Designing a nanobody against ribosomal protein uL22

The target is uL22, a protein of the bacterial large ribosomal subunit.

Target sequence: MQATAKQTDIKMTPRKLRRVINEVRGKAAADAMRMLKFMPYFAARVVEHNLTAAIANAAQKFGGRAEELKITEIFADESVTLKRARPRAQGRMYKRFKRTSHLTIKLTKN

Starting nanobody: EVQLVESGGGVVQPGGSLRLSCVASRIISDFDIIAWYRQTPGNQRDWLATIIGRTRLAYADSVKGRFTVSRDNAKNTVYLQMNSLRPEDTALYYCRDWLNNYWGQGTLVTVSS

Predicted complex (target, then binder):
């Protein structure tokens, strides 16, 4: 039994997210939340928010047994958000891309 | 360290309503997970409802539509509003800080005519 939360278009690179992700992968959800609370990084707040959403989804799906949740998958994917193109020099159009991330957390009850 | 104190239990007739309170000893943040359970003698505690932060709510099917969880941040309090009460709702009701695994002492609800 699995519950998932996905957050898209996070204005942070996957590398920054993965530092936090690697610390909490495979942990019980409750332990991960306690660890994240005390991490001083902004990426930790992002992971904490999405883990809270994943726990809420699990509570809806599994009910009160959500307290036995483990983080079985957590990963960041690179994504790109197009910015408006602005003509600047020589008549060329430059599309501007900001690197963003998708964060996926999967919780399993055991 | 957090302590939770339940109150508001009592005796009520079938079809009646009660509001239970769960008061925390410290400020409840948007990342805190507070849940309500109930227990009858000889049985494990049954999950009823969860509130995560301010707005994320989940309910057991047995109470959905009859019970509502809410929170008042100014009072560090989570409420369980129980409507359309039935005799099978008779139990000792607990709130729990899910992340820190702290339980309150419980408040007794008796539904009988």
């Amino acid at each position: 039994m699995q519950a998932t939360a996905k957050q898209t278009d996070i204005k942070m690179t996957p590398r920054k997210l993965r530092r936090v992700i690697n610390e909490v992968r495979g942990k019980a959800a409750a332990d991960a939340m306690r660890m994240l609370k005390f991490m001083p990084y902004f990426a930790a707040r992002v992971v904490e928010h999405n883990l809270t959403a994943a726990i809420a989804n699990a509570a809806q799906k599994f009910g009160g047994r959500a307290e036995e949740l483990k983080i079985t998958e957590i990963f960041a994917d690179e994504s790109v958000t197009l910015k408006r193109a602005r003509p600047r020099a020589q008549g060329r159009m430059y599309k501007r891309f900001k690197r963003t991330s998708h964060l996926t957390i999967k919780l399993t009850k055991n | 360290e957090v302590q939770l104190v339940e109150s508001g239990g009592g005796v009520v007739q079938p079809g009646g309503s009660l509001r239970l309170s769960c008061v925390a000893s410290r400020i409840i943040s948007d990342f805190d997970i507070i849940a309500w359970y109930r227990q009858t003698p000889g049985n494990q505690r049954d999950w009823l409802a969860t509130i995560i932060g301010r707005t994320r709510l989940a309910y057991a099917d047995s109470v959905k539509g009859r019970f509502t969880v809410s929170r008042d941040n100014a009072k560090n309090t989570v409420y369980l509003q129980m409507n359309s009460l039935r005799p099978e709702d008779t139990a000792l009701y607990y709130c729990r800080d899910w992340l820190n695994n702290y339980w309150g002492q419980g408040t007794l609800v008796t539904v009988s005519s």

Residues are numbered sequentially along each chain, not by an antibody scheme. The site spans two helical stretches of the target, Ala29 to Lys37 and Glu48 to Gln60, and the loop that follows, including Glu67. Every structure and outcome here is a computer prediction, not a measurement.

1. Q: Do F31N and W98I hurt the nanobody's predicted binding?

A: Yes, badly, and both are dropped. Binder Phe31 (CDR1) lies against target Met33 and Glu48, and binder Trp98 (CDR3) against target Ile55, Ala66 and Glu67. With both rings gone, no reliable pose emerges, though neither edit can be blamed alone.

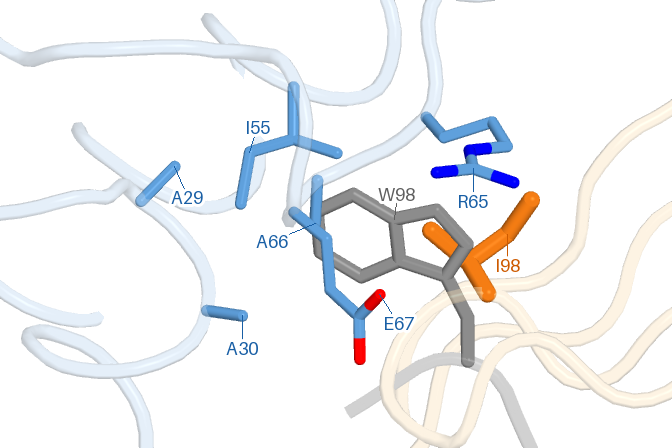
W98I near target Ile55, Ala66 and Glu67, with the old side chain gray, the new one orange and the target blue. These views use one predicted model apiece and draw its polar contacts as dashes; the text goes by what most predictions agree on, which may be fewer bonds.

2. Q: Does the F31S, N100Y variant lose predicted affinity?

A: No, it gains affinity and becomes the best design so far. Binder Ser31 gives up target Met33 but hydrogen-bonds to Lys37 and Glu48. Binder Tyr100 (CDR3) rests on target Arg34, which the asparagine only grazes. Target Lys37 also gains a hydrogen bond from binder Ser29 and a salt bridge from Asp32. This polar network may explain the gain, but the edits share the credit.

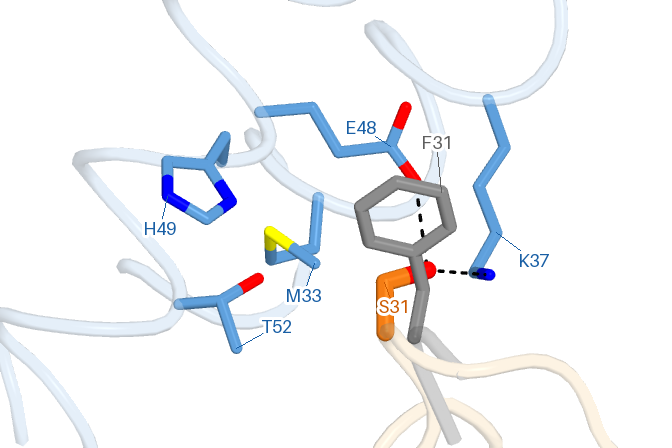
F31S near target Met33, Lys37 and Glu48.

3. Q: True or false: with I52N and L99Q, predicted binding is weaker than for the best design so far.

A: True, far weaker, so neither stays. Binder Ile52 (CDR2) meets target Ile55 and Ala56. Binder Leu99 (CDR3) lies against target Met33 and Lys37, with a backbone hydrogen bond to Arg34. The variant has no dependable pose, perhaps because polar amides suit these greasy contacts poorly.

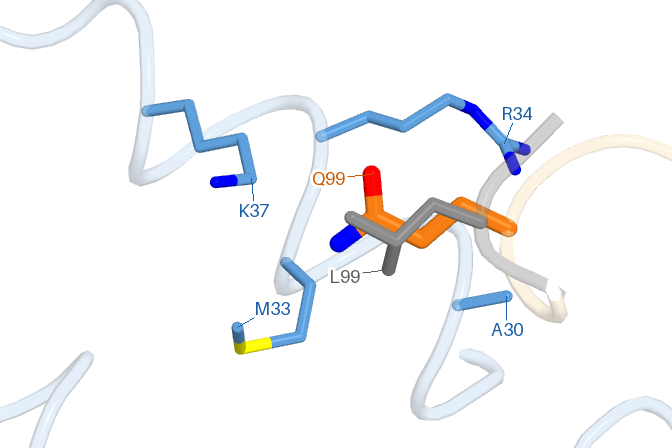
L99Q near target Met33, Arg34 and Lys37, with the variant laid onto the earlier pose.

4. Q: If the Y59T variant were made, would it be expected to lose grip?

A: No, its grip stays about the same, and the edit is not kept. Neither tyrosine nor threonine at this CDR2 position holds a steady target contact. Binder Arg96 gains some packing with target Glu67, to no evident benefit.

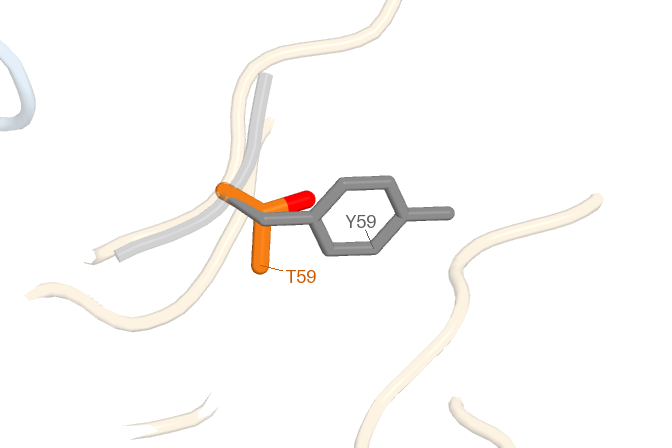
Y59T, with no target residue close enough to draw.

5. Q: Up, down or flat: predicted binding after R56D and L99Q?

A: Far down, and both are discarded. Binder Arg56 (CDR2) lies across target Ala53 and Ala56, which a short aspartate would probably cover poorly. No trustworthy pose remains. L99Q has now accompanied two large losses, which makes it suspect without isolating it.

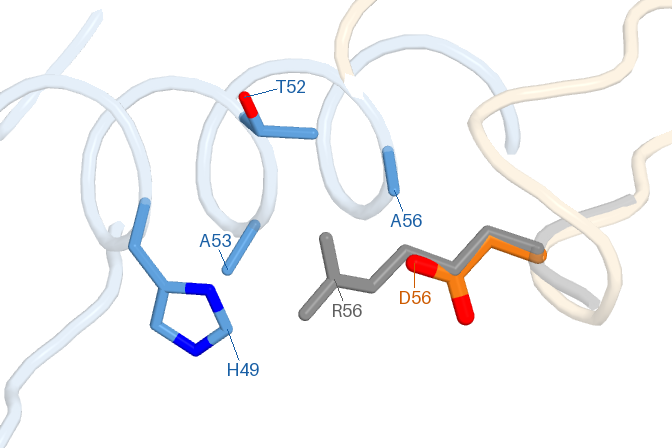
R56D near target Ala53 and Ala56, with the variant laid onto the earlier pose.

6. Q: Does S29K hurt modelled binding?

A: Yes, so serine stays. Binder Ser29 (CDR1) hydrogen-bonds to target Lys37, whereas the lysine finds no steady partner. Binder Ser31 also loses its bond to that residue, and binder Arg26 ends up near it. Positive charge seems unwelcome beside the target's lysine.

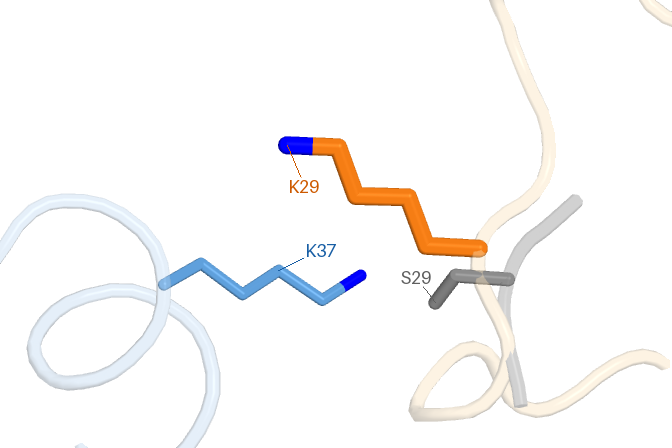
S29K near target Lys37.

7. Q: Does the I52A variant lose computed affinity?

A: No, it gains affinity and is carried forward. Binder Ala52 keeps target Ala56 but lets go of Ile55. Meanwhile binder Thr50 reaches target Ala59, and binder Leu99 adds packing against target Ala30 and Arg34. A smaller side chain plausibly lets the surfaces settle closer.

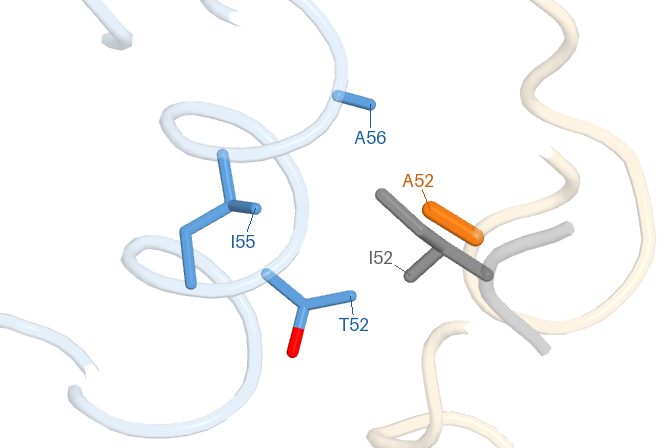
I52A near target Thr52, Ile55 and Ala56.

8. Q: True or false: S31T is predicted to bind less tightly than the best design so far.

A: False; it binds more tightly in the model and is kept. Binder Thr31 preserves serine's hydrogen bonds to target Lys37 and Glu48 and adds contact with His49. The extra methyl group probably supplies packing without sacrificing the hydroxyl.

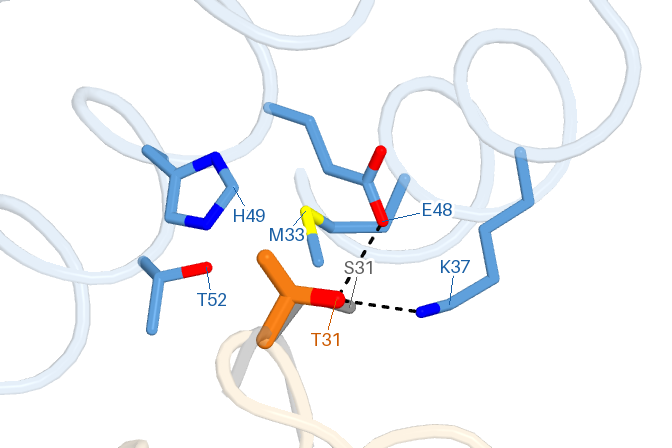
S31T near target Lys37, Glu48 and His49.

9. Q: If the T31F variant were made, would its predicted grip loosen?

A: Yes, greatly, so threonine stays. Binder Phe31 still touches target Glu48 and His49, but both hydrogen bonds vanish. Binder Leu99 also loses target Lys37, and a new contact between binder Trp98 and target Leu69 does not compensate. Bulk appears to be no substitute for the hydroxyl.

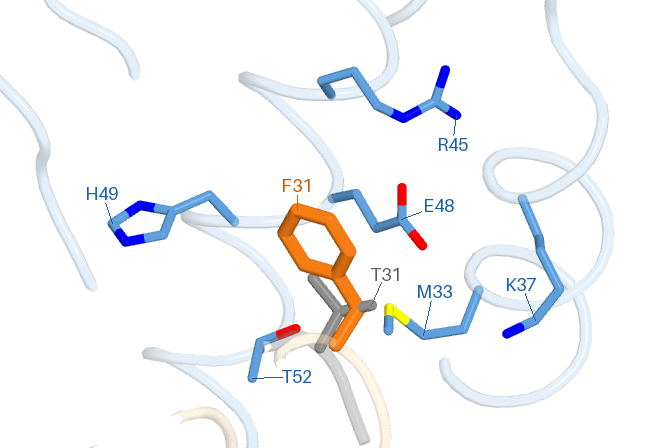
T31F near target Lys37, Glu48 and His49.

10. Q: Up, down or flat: computed binding after D30I and T50S?

A: Sharply down, and neither is kept. Binder Asp30 (CDR1) brushes target His49 and Thr52, while isoleucine makes no lasting contact. Binder Ser50 (CDR2) only skims target Ala59, which threonine sits against. The pose shifts, bringing binder Ile33 and Trp98 onto target Ala59 and costing binder Thr31 both hydrogen bonds. Either edit could be responsible.

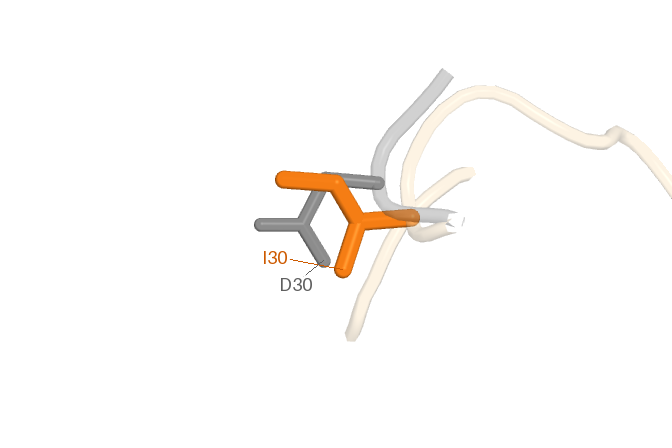
D30I, with the old binder laid onto the new pose and no target residue close enough to draw.

11. Q: Does D30R hurt predicted binding?

A: Yes, severely, so aspartate stays. Binder Arg30 merely grazes target Thr52. Binder Thr31 loses target His49, and binder Ala58 loses target Ala59. These small changes hardly explain so large a drop; the aspartate may help through its charge or by shaping the loop.

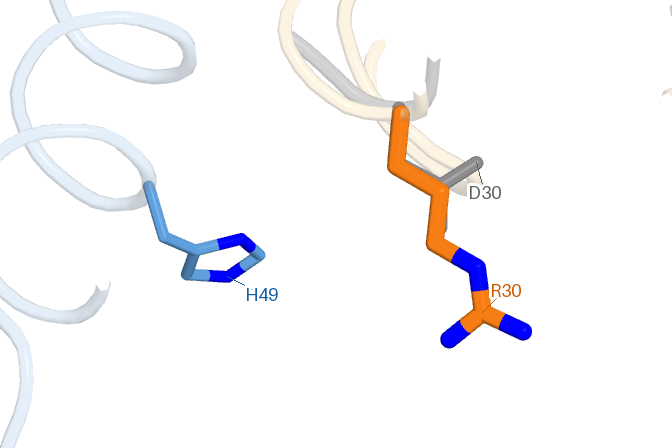
D30R near target His49.

12. Q: Does the D32Y, L99D variant lose modelled affinity?

A: Yes, a great deal, and it is set aside. Tyrosine cannot replace the salt bridge from binder Asp32 (CDR1) to target Lys37. Aspartate at binder position 99 puts a charge where leucine covers target Ala30, Met33, Arg34 and Lys37. No convincing pose results, and either change might be the cause.

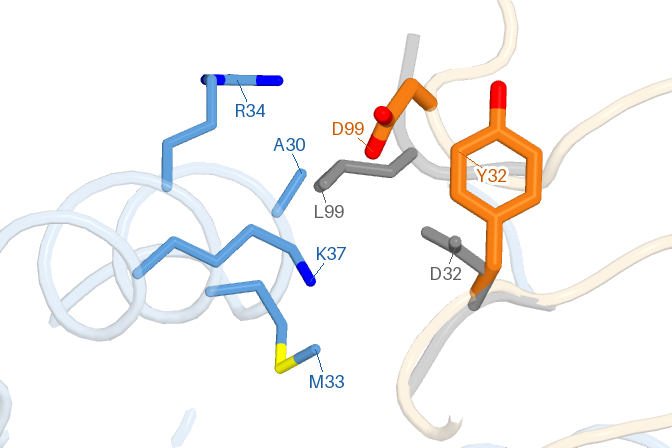
L99D and D32Y with target Ala30, Met33, Arg34 and Lys37, the variant laid onto the earlier pose.

13. Q: True or false: D32E is expected to bind less tightly than the best design so far.

A: True, and aspartate is retained. Binder Glu32 still forms the salt bridge to target Lys37, so the contacts do not explain the loss. The longer, more flexible side chain may simply fit less well.

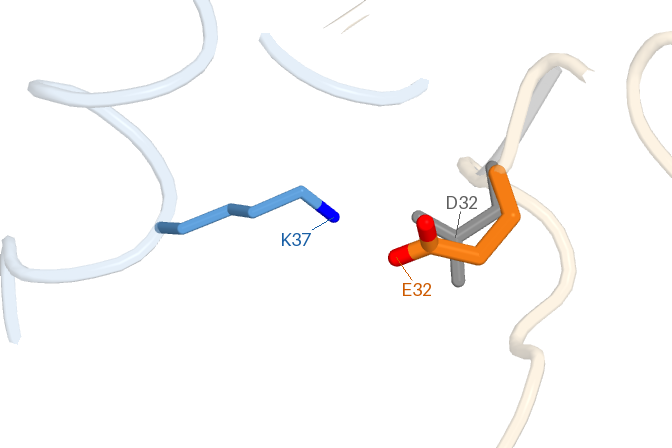
D32E near target Lys37.

14. Q: If the L57I, Y100N variant were made, would it be predicted to lose grip?

A: No, its grip tightens, and both edits are kept. Binder position 57 (CDR2) only brushes target Gln60 with either residue, and restoring binder Asn100 gives up tyrosine's contact with target Arg34. The contacts do not account for the gain, but Tyr100 is evidently dispensable here.

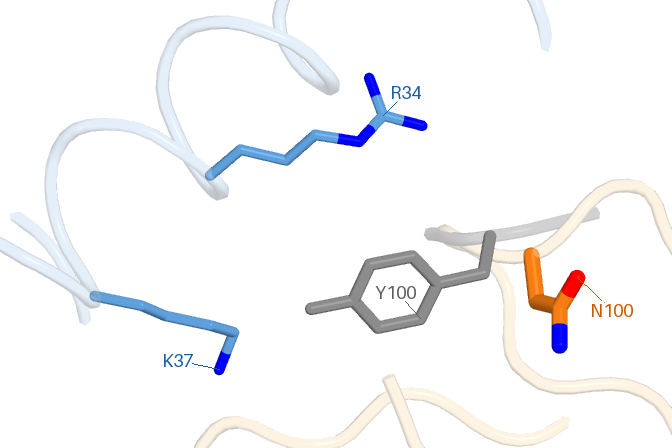
Y100N near target Arg34 and Lys37.

15. Q: Up, down or flat: predicted binding after T31L?

A: Far down, so threonine remains. Like phenylalanine, binder Leu31 touches target Glu48 and His49 but forms neither hydrogen bond. CDR3 suffers too: binder Trp98 loses target Ala29, and binder Leu99 loses packing with target Arg34 and Lys37. Again the hydroxyl seems to matter.

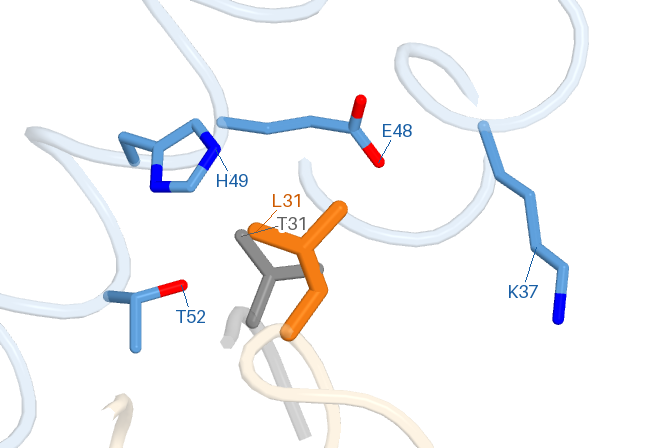
T31L near target Lys37, Glu48 and His49.

16. Q: Does L99M hurt computed binding?

A: Yes, and leucine stays. Binder Met99 keeps target Met33, Lys37 and the backbone hydrogen bond to Arg34, but no longer packs against Ala30 or Arg34. Leucine's branched shape probably fills this spot better.

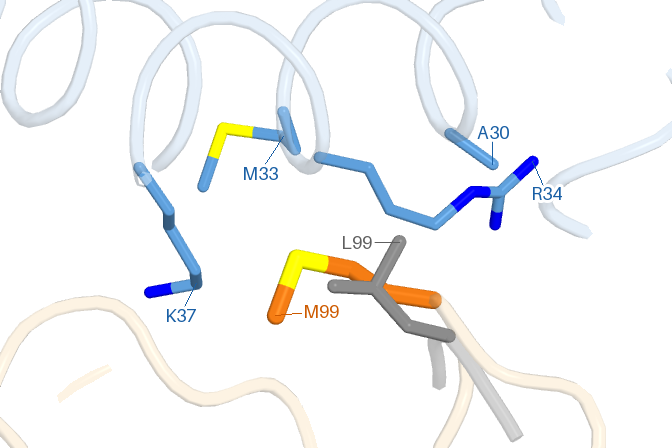
L99M near target Ala30, Met33, Arg34 and Lys37.

The best overall is design 14, which differs from the start by F31T, I52A and L57I. It is predicted to bind far better than the start, with a confidently modelled interface.

Final sequence: EVQLVESGGGVVQPGGSLRLSCVASRIISDTDIIAWYRQTPGNQRDWLATIAGRTRIAYADSVKGRFTVSRDNAKNTVYLQMNSLRPEDTALYYCRDWLNNYWGQGTLVTVSS

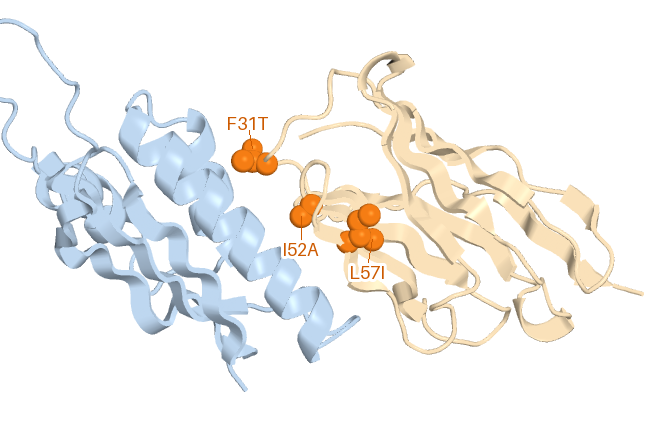
The final complex, with the target pale blue, the binder pale orange and side chains that differ from the start as orange spheres.

What does this target want? In CDR1, the predictions favor a small hydroxyl side chain at binder position 31, preferably threonine, to bond with target Lys37 and Glu48. They also favor keeping binder Ser29, Asp30 and Asp32.

In CDR3, they favor binder Leu99 over the target's Ala30 to Lys37 stretch. Beside it, binder Trp98 covers target Ala29, Ala30 and Ile55, and binder Arg96 forms a salt bridge with target Glu67, though neither is tested alone. In CDR2, alanine is preferred to isoleucine at position 52, while binder Thr50, Arg56 and Ala58 line the target helix from Ala53 to Gln60. The framework adds binder Trp47 against target Gly63 and Gly64, and a hydrogen bond from binder Tyr37 to target Glu67.

The predictions disfavor large hydrophobic residues at binder position 31, positive charge at 29 or 30, glutamate at 32 and methionine at 99. Polar replacements at 99 also look risky, although they appear only alongside other edits.